How can a small protein grip a surface that mixes oily side chains with charges of both signs? Burying nonpolar groups is generally favorable, but a polar group that gives up its water needs a partner in return. That is the problem posed by this site on a putative two-component response regulator from Ahrensia sp. R2A130.

Target sequence: MVIPEIHYLDDSDDEAFISKLLLERQQVSVRLKHHVTYASLKAAMKKRDADQPMVILVDLNMPGINGNEALKLIDKEFGDARLIAGMCSGSDDPADRQNAFKAGAHFFVNKPLDKQCLAAICGVIDQLHITENDAATQLVWAA

Starting 73-residue minibinder: QRREITVLVRFRGRSLRVPAEEALYYRSNVRRARAFLARHGYEPTDEEVREFGRRAVRLAIRAVREAQRRAAQ

Computed backbone of the complex, before any changes:
Amino acid sequence: MVIPEIHYLDDSDDEAFISKLLLERQQVSVRLKHHVTYASLKAAMKKRDADQPMVILVDLNMPGINGNEALKLIDKEFGDARLIAGMCSGSDDPADRQNAFKAGAHFFVNKPLDKQCLAAICGVIDQLHITENDAATQLVWAA
Amino acid sequence: QRREITVLVRFRGRSLRVPAEEALYYRSNVRRARAFLARHGYEPTDEEVREFGRRAVRLAIRAVREAQRRAAQ
């Protein structure tokens, strides 16, 4: 079992702060890396160790490149079995959910990124699991 | 039980006390913000819920950041 990296693409520093705070208070241990731009995320994907699982969450509404565009680029350029990408959005619109899956999303969860969001992702991604002990909840990848 | 930070959020001329951890949800989770206002006897408009939620989150972030700064000294 390997500890995946979570890469959260959201142009809002506040949303990253909220998610880090909520996960900490919910005693969830994650390797979370925040990217404000797609360029930053792309650089991380290019430098990726092939054996390192990566879970990417993309915000829908961003300046420049929106989340659907980002998902399409990720699917086209970086698709492999250890890279899972999906949408993390504040939208309740069913059309936004459908469009995200058409763009290549493996999952759709609602902001803020918290323990419940991670559990939902594990419910649809067979390789991802949550383990728990007295001290913490941990996200793991099992091949 | 964790020590609870709360914030006072203005709504229709009153100050409502909201736990900061709950308020952090209110910008993106409109249903939670609406439910909070409903428990206080209000039937808010969509715009009122969004404004309340944005205000609540802003105050919660400030309060938590201030608490973190004090703990680091």

The target's helices present nonpolar Phe17, Ile18, Leu21 and Leu22 among Asp14, Glu15, Glu24, Arg25 and Gln26, while its loops add Ser12, Lys111, Pro112 and Asp114. The binder faces them mainly with its first and third helices. All structures and binding effects here are computed, and none is measured. Each mutant is made from, and compared with, the best design so far, called the template.

## Mutant 1

What does I61T, in the binder's third helix, do to binding?

Prediction: A large loss. The binder's Ile61 rests against the target's Asp14, Phe17 and Ile18, but with threonine the model cannot place the binder reliably. A smaller, more polar side chain probably covers this largely oily patch poorly.

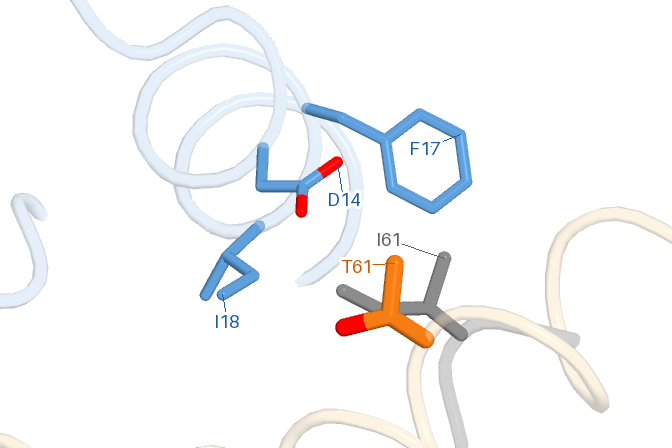
I61T beside the target's Asp14, Phe17 and Ile18, with the old side chain gray, the new one orange and target residues blue. These views use one predicted model apiece and draw its polar contacts as dashes; the text follows the consensus of the predictions, so the two can differ.

## Mutant 2

How do E21L and Y25P, both in the first helix, fare together?

Prediction: Predicted binding is reduced. The binder's Glu21 forms a salt bridge with the target's Arg25, whereas leucine simply lies against that arginine and the target's Leu21. The binder's Tyr25 contacts target Leu22, Pro112 and Asp114 and hydrogen-bonds to Gln26 and Asp114. Proline, which also tends to disturb helices, keeps only Pro112. Either edit could be responsible.

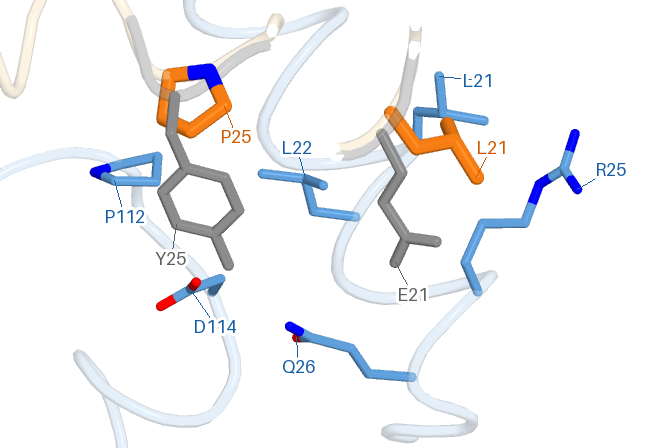
E21L and Y25P near the target's Leu21, Leu22, Arg25, Gln26, Pro112 and Asp114.

## Mutant 3

What happens with E21Q and Y25F at the same positions?

Prediction: The mutant is far less likely to bind, by the model, which finds no dependable arrangement for it. Glutamine removes the charge that pairs with the target's Arg25, and phenylalanine removes the hydroxyl available to target Gln26 and Asp114. Their separate costs are unknown.

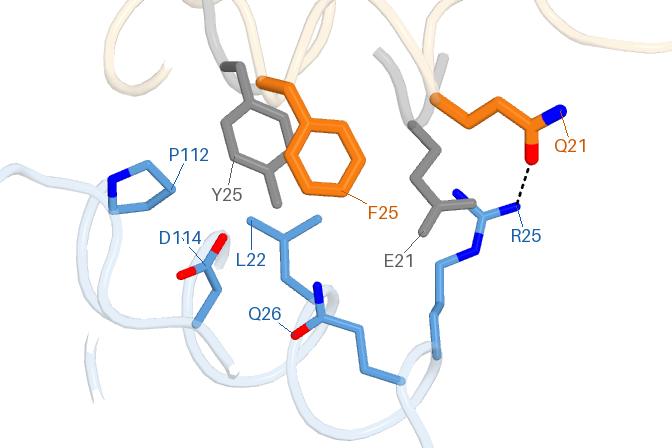
E21Q and Y25F with the target's Leu22, Arg25, Gln26, Pro112 and Asp114.

## Mutant 4

What follows from S28H in the first helix and V30K in the second?

Prediction: A gain, and this mutant becomes the template. The binder's His28 keeps serine's contact with target Lys111 and also touches and hydrogen-bonds to Glu15. The binder's Arg27 settles against Glu15 while losing its salt bridge to target Asp14. Position 30 has no lasting target contact before or after. The new hydrogen bond may help, but neither edit is tested alone.

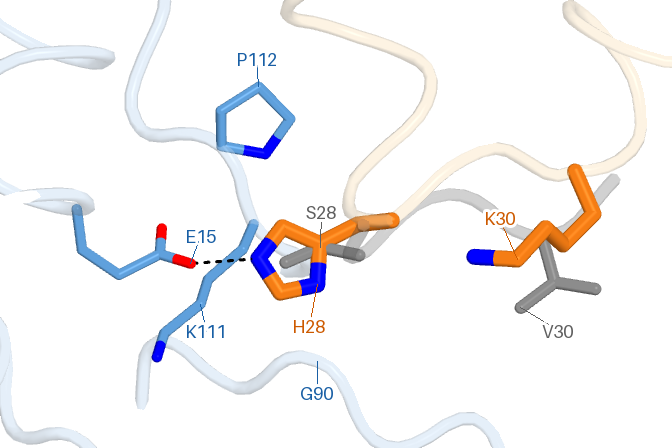
S28H and V30K, shown with the target's Glu15, Gly90, Lys111 and Pro112.

## Mutant 5

How does the complex respond to R27G in the first helix and Q68R in the third?

Prediction: Predicted binding is essentially unchanged, so the template stays. Glycine gives up the binder's Arg27 salt bridge to target Glu15. The binder's Arg68 trades glutamine's contact with target Phe17 for a salt bridge to Glu24. The effects may cancel, or both may be small.

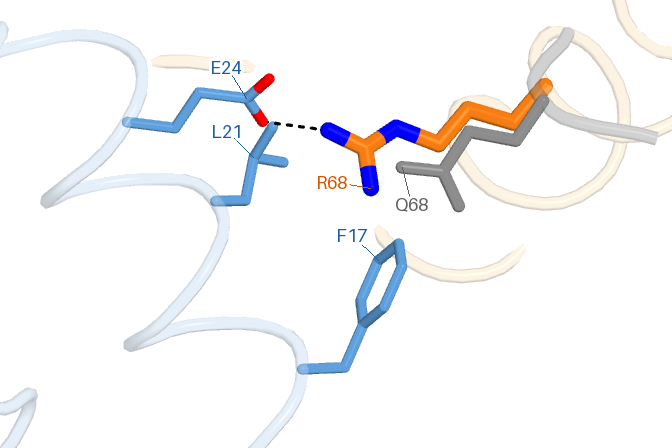
Q68R near the target's Phe17, Leu21 and Glu24.

## Mutant 6

What is the effect of Y25L with the third-helix edit R65N?

Prediction: The pair is predicted to destabilize the complex severely, leaving its geometry uncertain. Leucine cannot make the hydrogen bonds of the binder's Tyr25. Asparagine is shorter than the binder's Arg65, which lies against target Phe17, and lacks the charge that pairs with Asp14. Both changes could contribute.

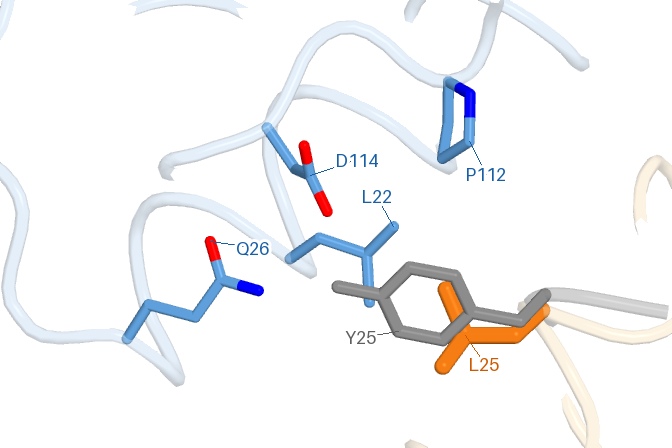
Y25L among the target's Leu22, Gln26, Pro112 and Asp114.

## Mutant 7

Where does H28E leave the design?

Prediction: It is less likely to bind, by the model. The binder's Glu28 still touches target Lys111, but the hydrogen bond to Glu15 gives way to a close approach between negative charges. Repulsion is the likely cause.

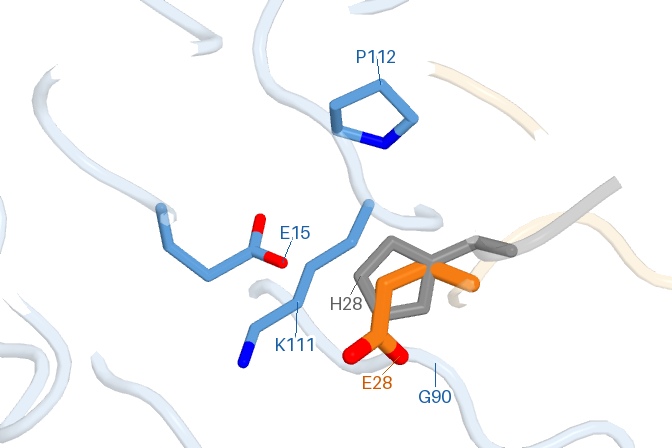
H28E beside the target's Glu15, Gly90, Lys111 and Pro112.

## Mutant 8

What do Y25R and R27K do in combination?

Prediction: They bring a predicted loss. The binder's Arg25 touches target Leu22 and forms a salt bridge with Asp114, but loses tyrosine's hold on Gln26 and Pro112. The binder's Lys27 preserves the salt bridge to target Glu15 and adds contact with Ile18. Position 25 seems the likelier source of the loss, though it is not isolated here.

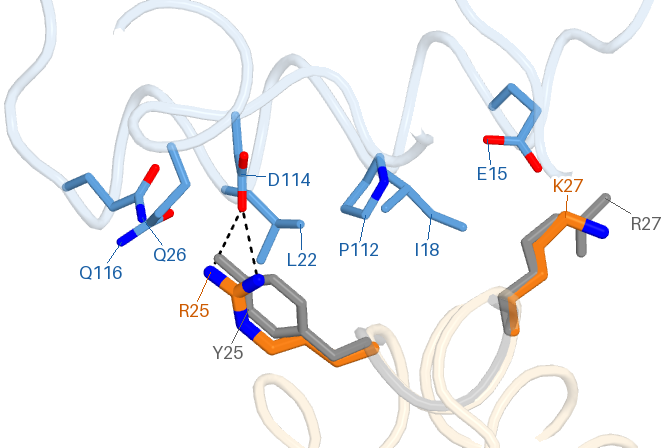
Y25R and R27K with the target's Glu15, Ile18, Leu22, Gln26, Pro112 and Asp114.

## Mutant 9

How does Y25V fare alongside the loop edit I5Q?

Prediction: Predicted binding is sharply reduced. Of tyrosine's partners on the target, valine reaches only Leu22, and the binder's Leu24 also loses target Ile18. Binder position 5 makes no regular target contact in either form. The short valine is a plausible cause, although I5Q could affect the fold.

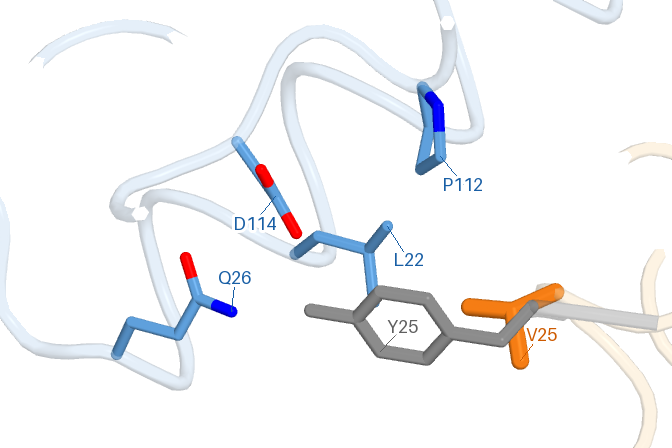
Y25V near the target's Leu22, Gln26, Pro112 and Asp114.

## Mutant 10

What does R3K, in a loop near the binder's N terminus, change?

Prediction: Predicted binding stays about level, and the template is kept. Arginine and lysine both only graze the target's Arg25, so swapping one positive side chain for another at this margin probably matters little.

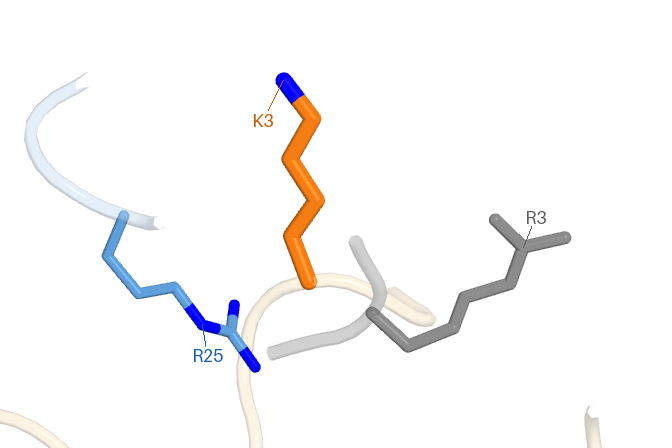
R3K next to the target's Arg25.

## Mutant 11

What results from combining H28L and I61M?

Prediction: A large loss, with no trustworthy placement of the binder. Leucine at binder position 28 cannot hydrogen-bond to target Glu15. Methionine remains nonpolar, but may fit target Phe17 and Ile18 less snugly than branched isoleucine. The blame cannot be divided.

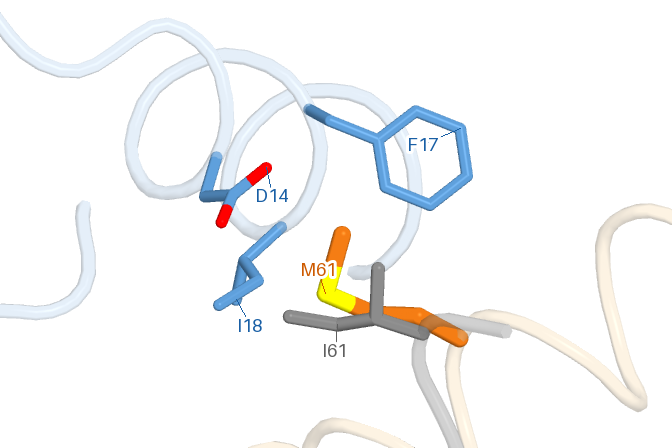
I61M against the target's Asp14, Phe17 and Ile18.

## Mutant 12

How does Y25R behave with the third-helix edit V64L?

Prediction: The model sees no clear change, and the template stands. The binder's Arg25 again touches target Leu22 and pairs with Asp114, while the binder's His28 picks up Pro112. Its Leu64 meets target Phe17 and Leu21, just as valine does. The larger side chain might offset losing tyrosine, but the contacts do not show this.

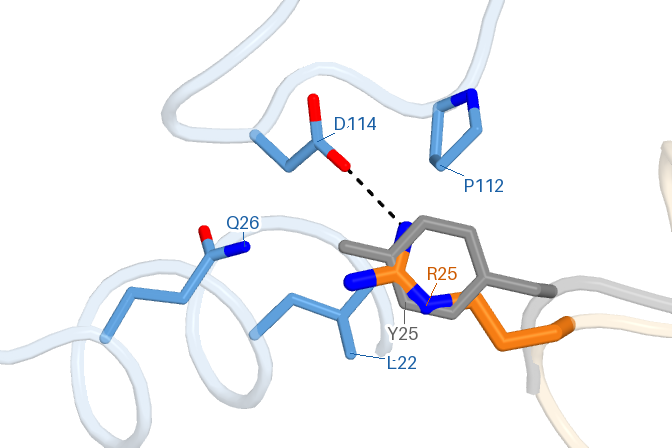
Y25R with the target's Leu22, Gln26, Pro112 and Asp114.

## Mutant 13

What comes of E21Y together with H28S?

Prediction: Predicted binding is improved, making this the new template, with Lys30 retained. In the previous template, the binder's Glu21 touches target Arg25 without a salt bridge. Tyrosine lies against both that arginine and the target's Leu21, plausibly offering them a broader surface. The restored binder Ser28 hydrogen-bonds to target Glu15 and touches Lys111, so histidine is not needed for either. The gain belongs to the pair, and comes despite the binder's Arg65 losing its salt bridge to Asp14.

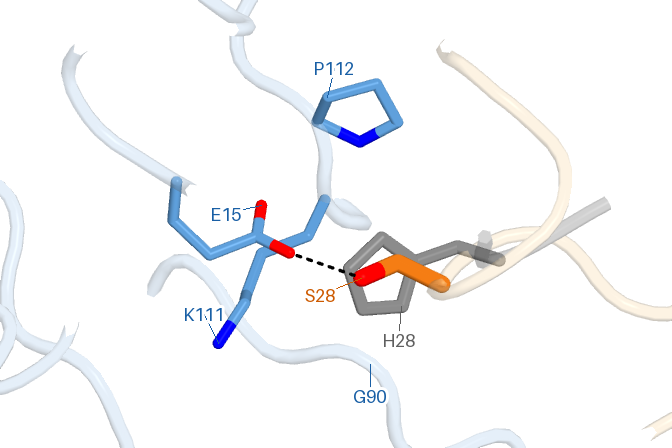
H28S beside the target's Glu15, Gly90, Lys111 and Pro112.

## Mutant 14

What happens when Y21E is joined by P19D, in the binder's second strand?

Prediction: The mutant is much less likely to bind, by the model. The binder's Glu21 forms a salt bridge with target Arg25, but the ring's contacts with Arg25 and Leu21 vanish. This suggests that an exposed ion pair is a poor substitute for aromatic packing. However, P19D may disturb the fold, even though neither residue there stays in contact with the target.

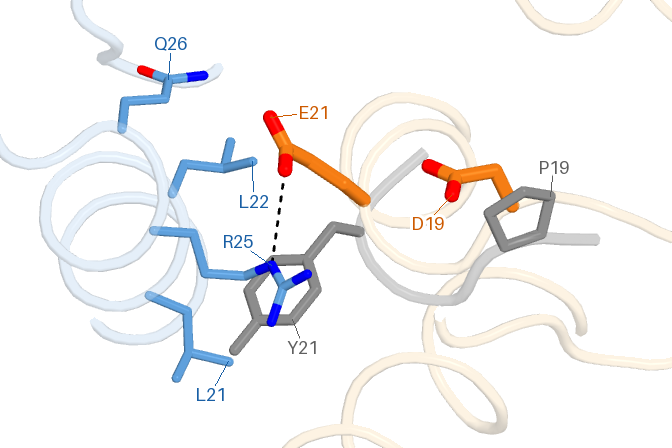
P19D and Y21E, shown with the target's Leu21, Leu22, Arg25 and Gln26.

## Mutant 15

How does Y25F fare with the second-helix edit R31N?

Prediction: These edits are predicted to destabilize the complex greatly. The binder's Phe25 keeps the ring's contacts with target Leu22, Pro112 and Asp114, but not the hydrogen bonds to Gln26 and Asp114. R31N removes a salt bridge to target Asp92. Both mutants with Phe25 fare badly, which points to the hydroxyl, though each carries another edit.

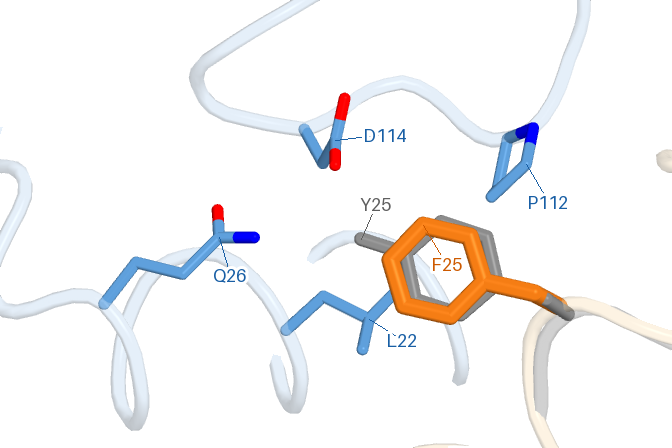
Y25F among the target's Leu22, Gln26, Pro112 and Asp114.

## Mutant 16

What does V57A, in the third helix, do alone?

Prediction: It is predicted to stabilize the complex and is carried into the template. Valine and alanine both just brush target Ile18, so direct contact does not explain the gain. The binder's Arg27 now hydrogen-bonds to target Ser12 and leans on Ile18, although it also nears the positive Lys111. The binder's Tyr21 loses target Leu21. The smaller side chain may let the interface settle differently.

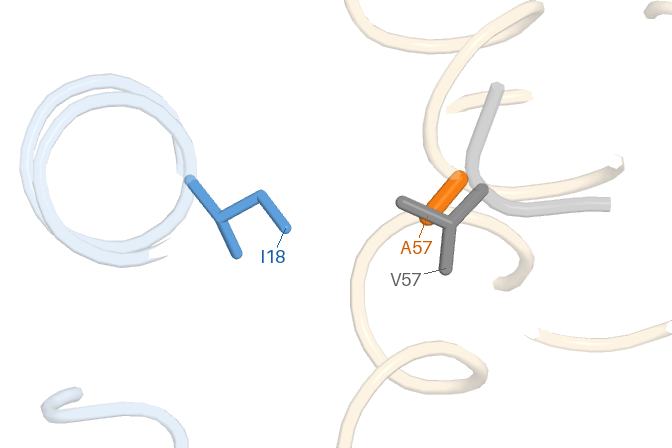
V57A next to the target's Ile18.

## Mutant 17

What is the outcome of R3G with Y21D?

Prediction: Predicted binding is reduced. The binder's Asp21 touches target Arg25 and forms a salt bridge with it, while the binder's Gly3 only skims that residue. As with glutamate, an acid apparently fails to replace the ring, though added loop flexibility from glycine could contribute.

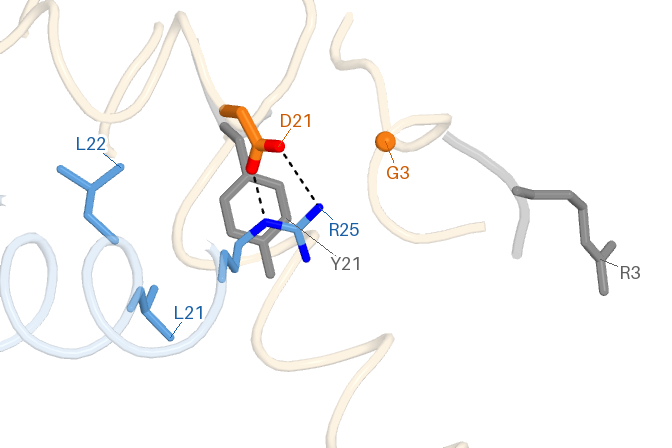
R3G and Y21D near the target's Leu21, Leu22 and Arg25.

## Mutant 18

What does Y25R do by itself?

Prediction: A loss. The binder's Arg25 contacts target Leu22 and Pro112 and forms a salt bridge with Asp114, but the hydrogen bond to Gln26 is gone. The binder's Arg58 also loses its salt bridge to target Asp14. Arginine seems only a partial substitute for tyrosine, making the level result with V64L likely to depend on that edit or the earlier template.

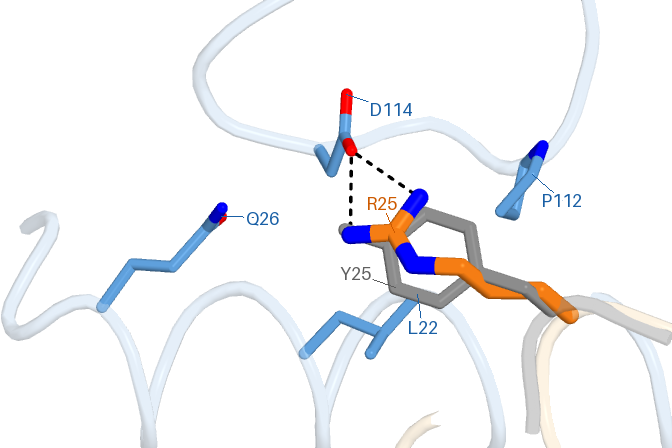
Y25R beside the target's Leu22, Gln26, Pro112 and Asp114.

## Mutant 19

How do L24I in the first helix and V64P in the third affect binding?

Prediction: Predicted binding falls steeply, and the model settles on no credible complex. In the template, the binder's Leu24 nestles against target Ile18, Leu21 and Leu22, and its Val64 meets Leu21. Isoleucine branches closer to the backbone and may fit poorly, while proline may kink the helix. Either could explain the loss.

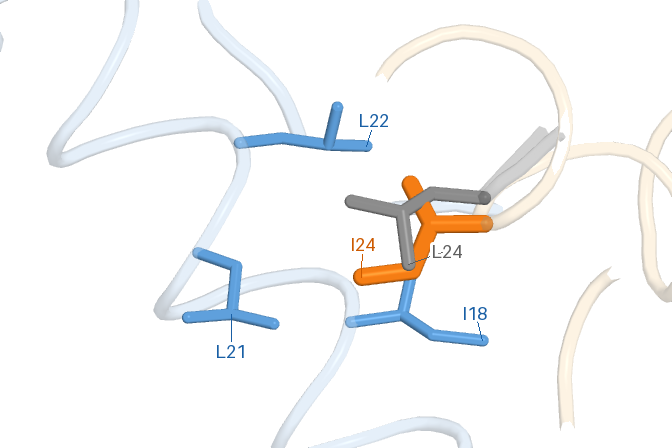
L24I laid onto the template's pose, with the target's Ile18, Leu21 and Leu22.

## What the target wants

The best design is mutant 16, which differs from the start by E21Y, V30K and V57A. It is far more likely to bind, by the model, and its interface is predicted with confidence.

Final sequence: QRREITVLVRFRGRSLRVPAYEALYYRSNKRRARAFLARHGYEPTDEEVREFGRRAARLAIRAVREAQRRAAQ

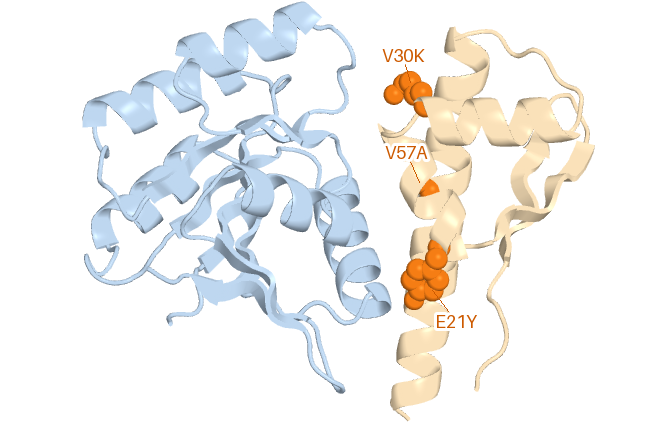
The whole final complex, with the target pale blue, the binder pale orange and side chains that differ from the start as orange spheres.

The predictions favor a nonpolar center, with the binder's Leu24, Ile61 and Val64 covering the target's Phe17, Ile18, Leu21 and Leu22. At binder position 25 they favor tyrosine, whose ring meets target Leu22 and Pro112 and whose hydroxyl can engage Gln26 and Asp114. No mutant replacing it improves on its template.

Around that center, they favor an aromatic ring at binder position 21 against target Arg25, a neutral hydrogen-bonding serine or histidine at 28 facing Glu15, and a small alanine at 57. The binder's Arg27 and Arg58 complement target Glu15 and Asp14, although Arg27 appears replaceable. Lys30 is carried along without a demonstrated role.

The predictions argue most directly against threonine at binder position 61 and a negative charge at 28. Paired edits also caution against acids at 21, losing the hydroxyl at 25, and proline in the contacting helices. On this surface, a new salt bridge does not by itself ensure better predicted binding.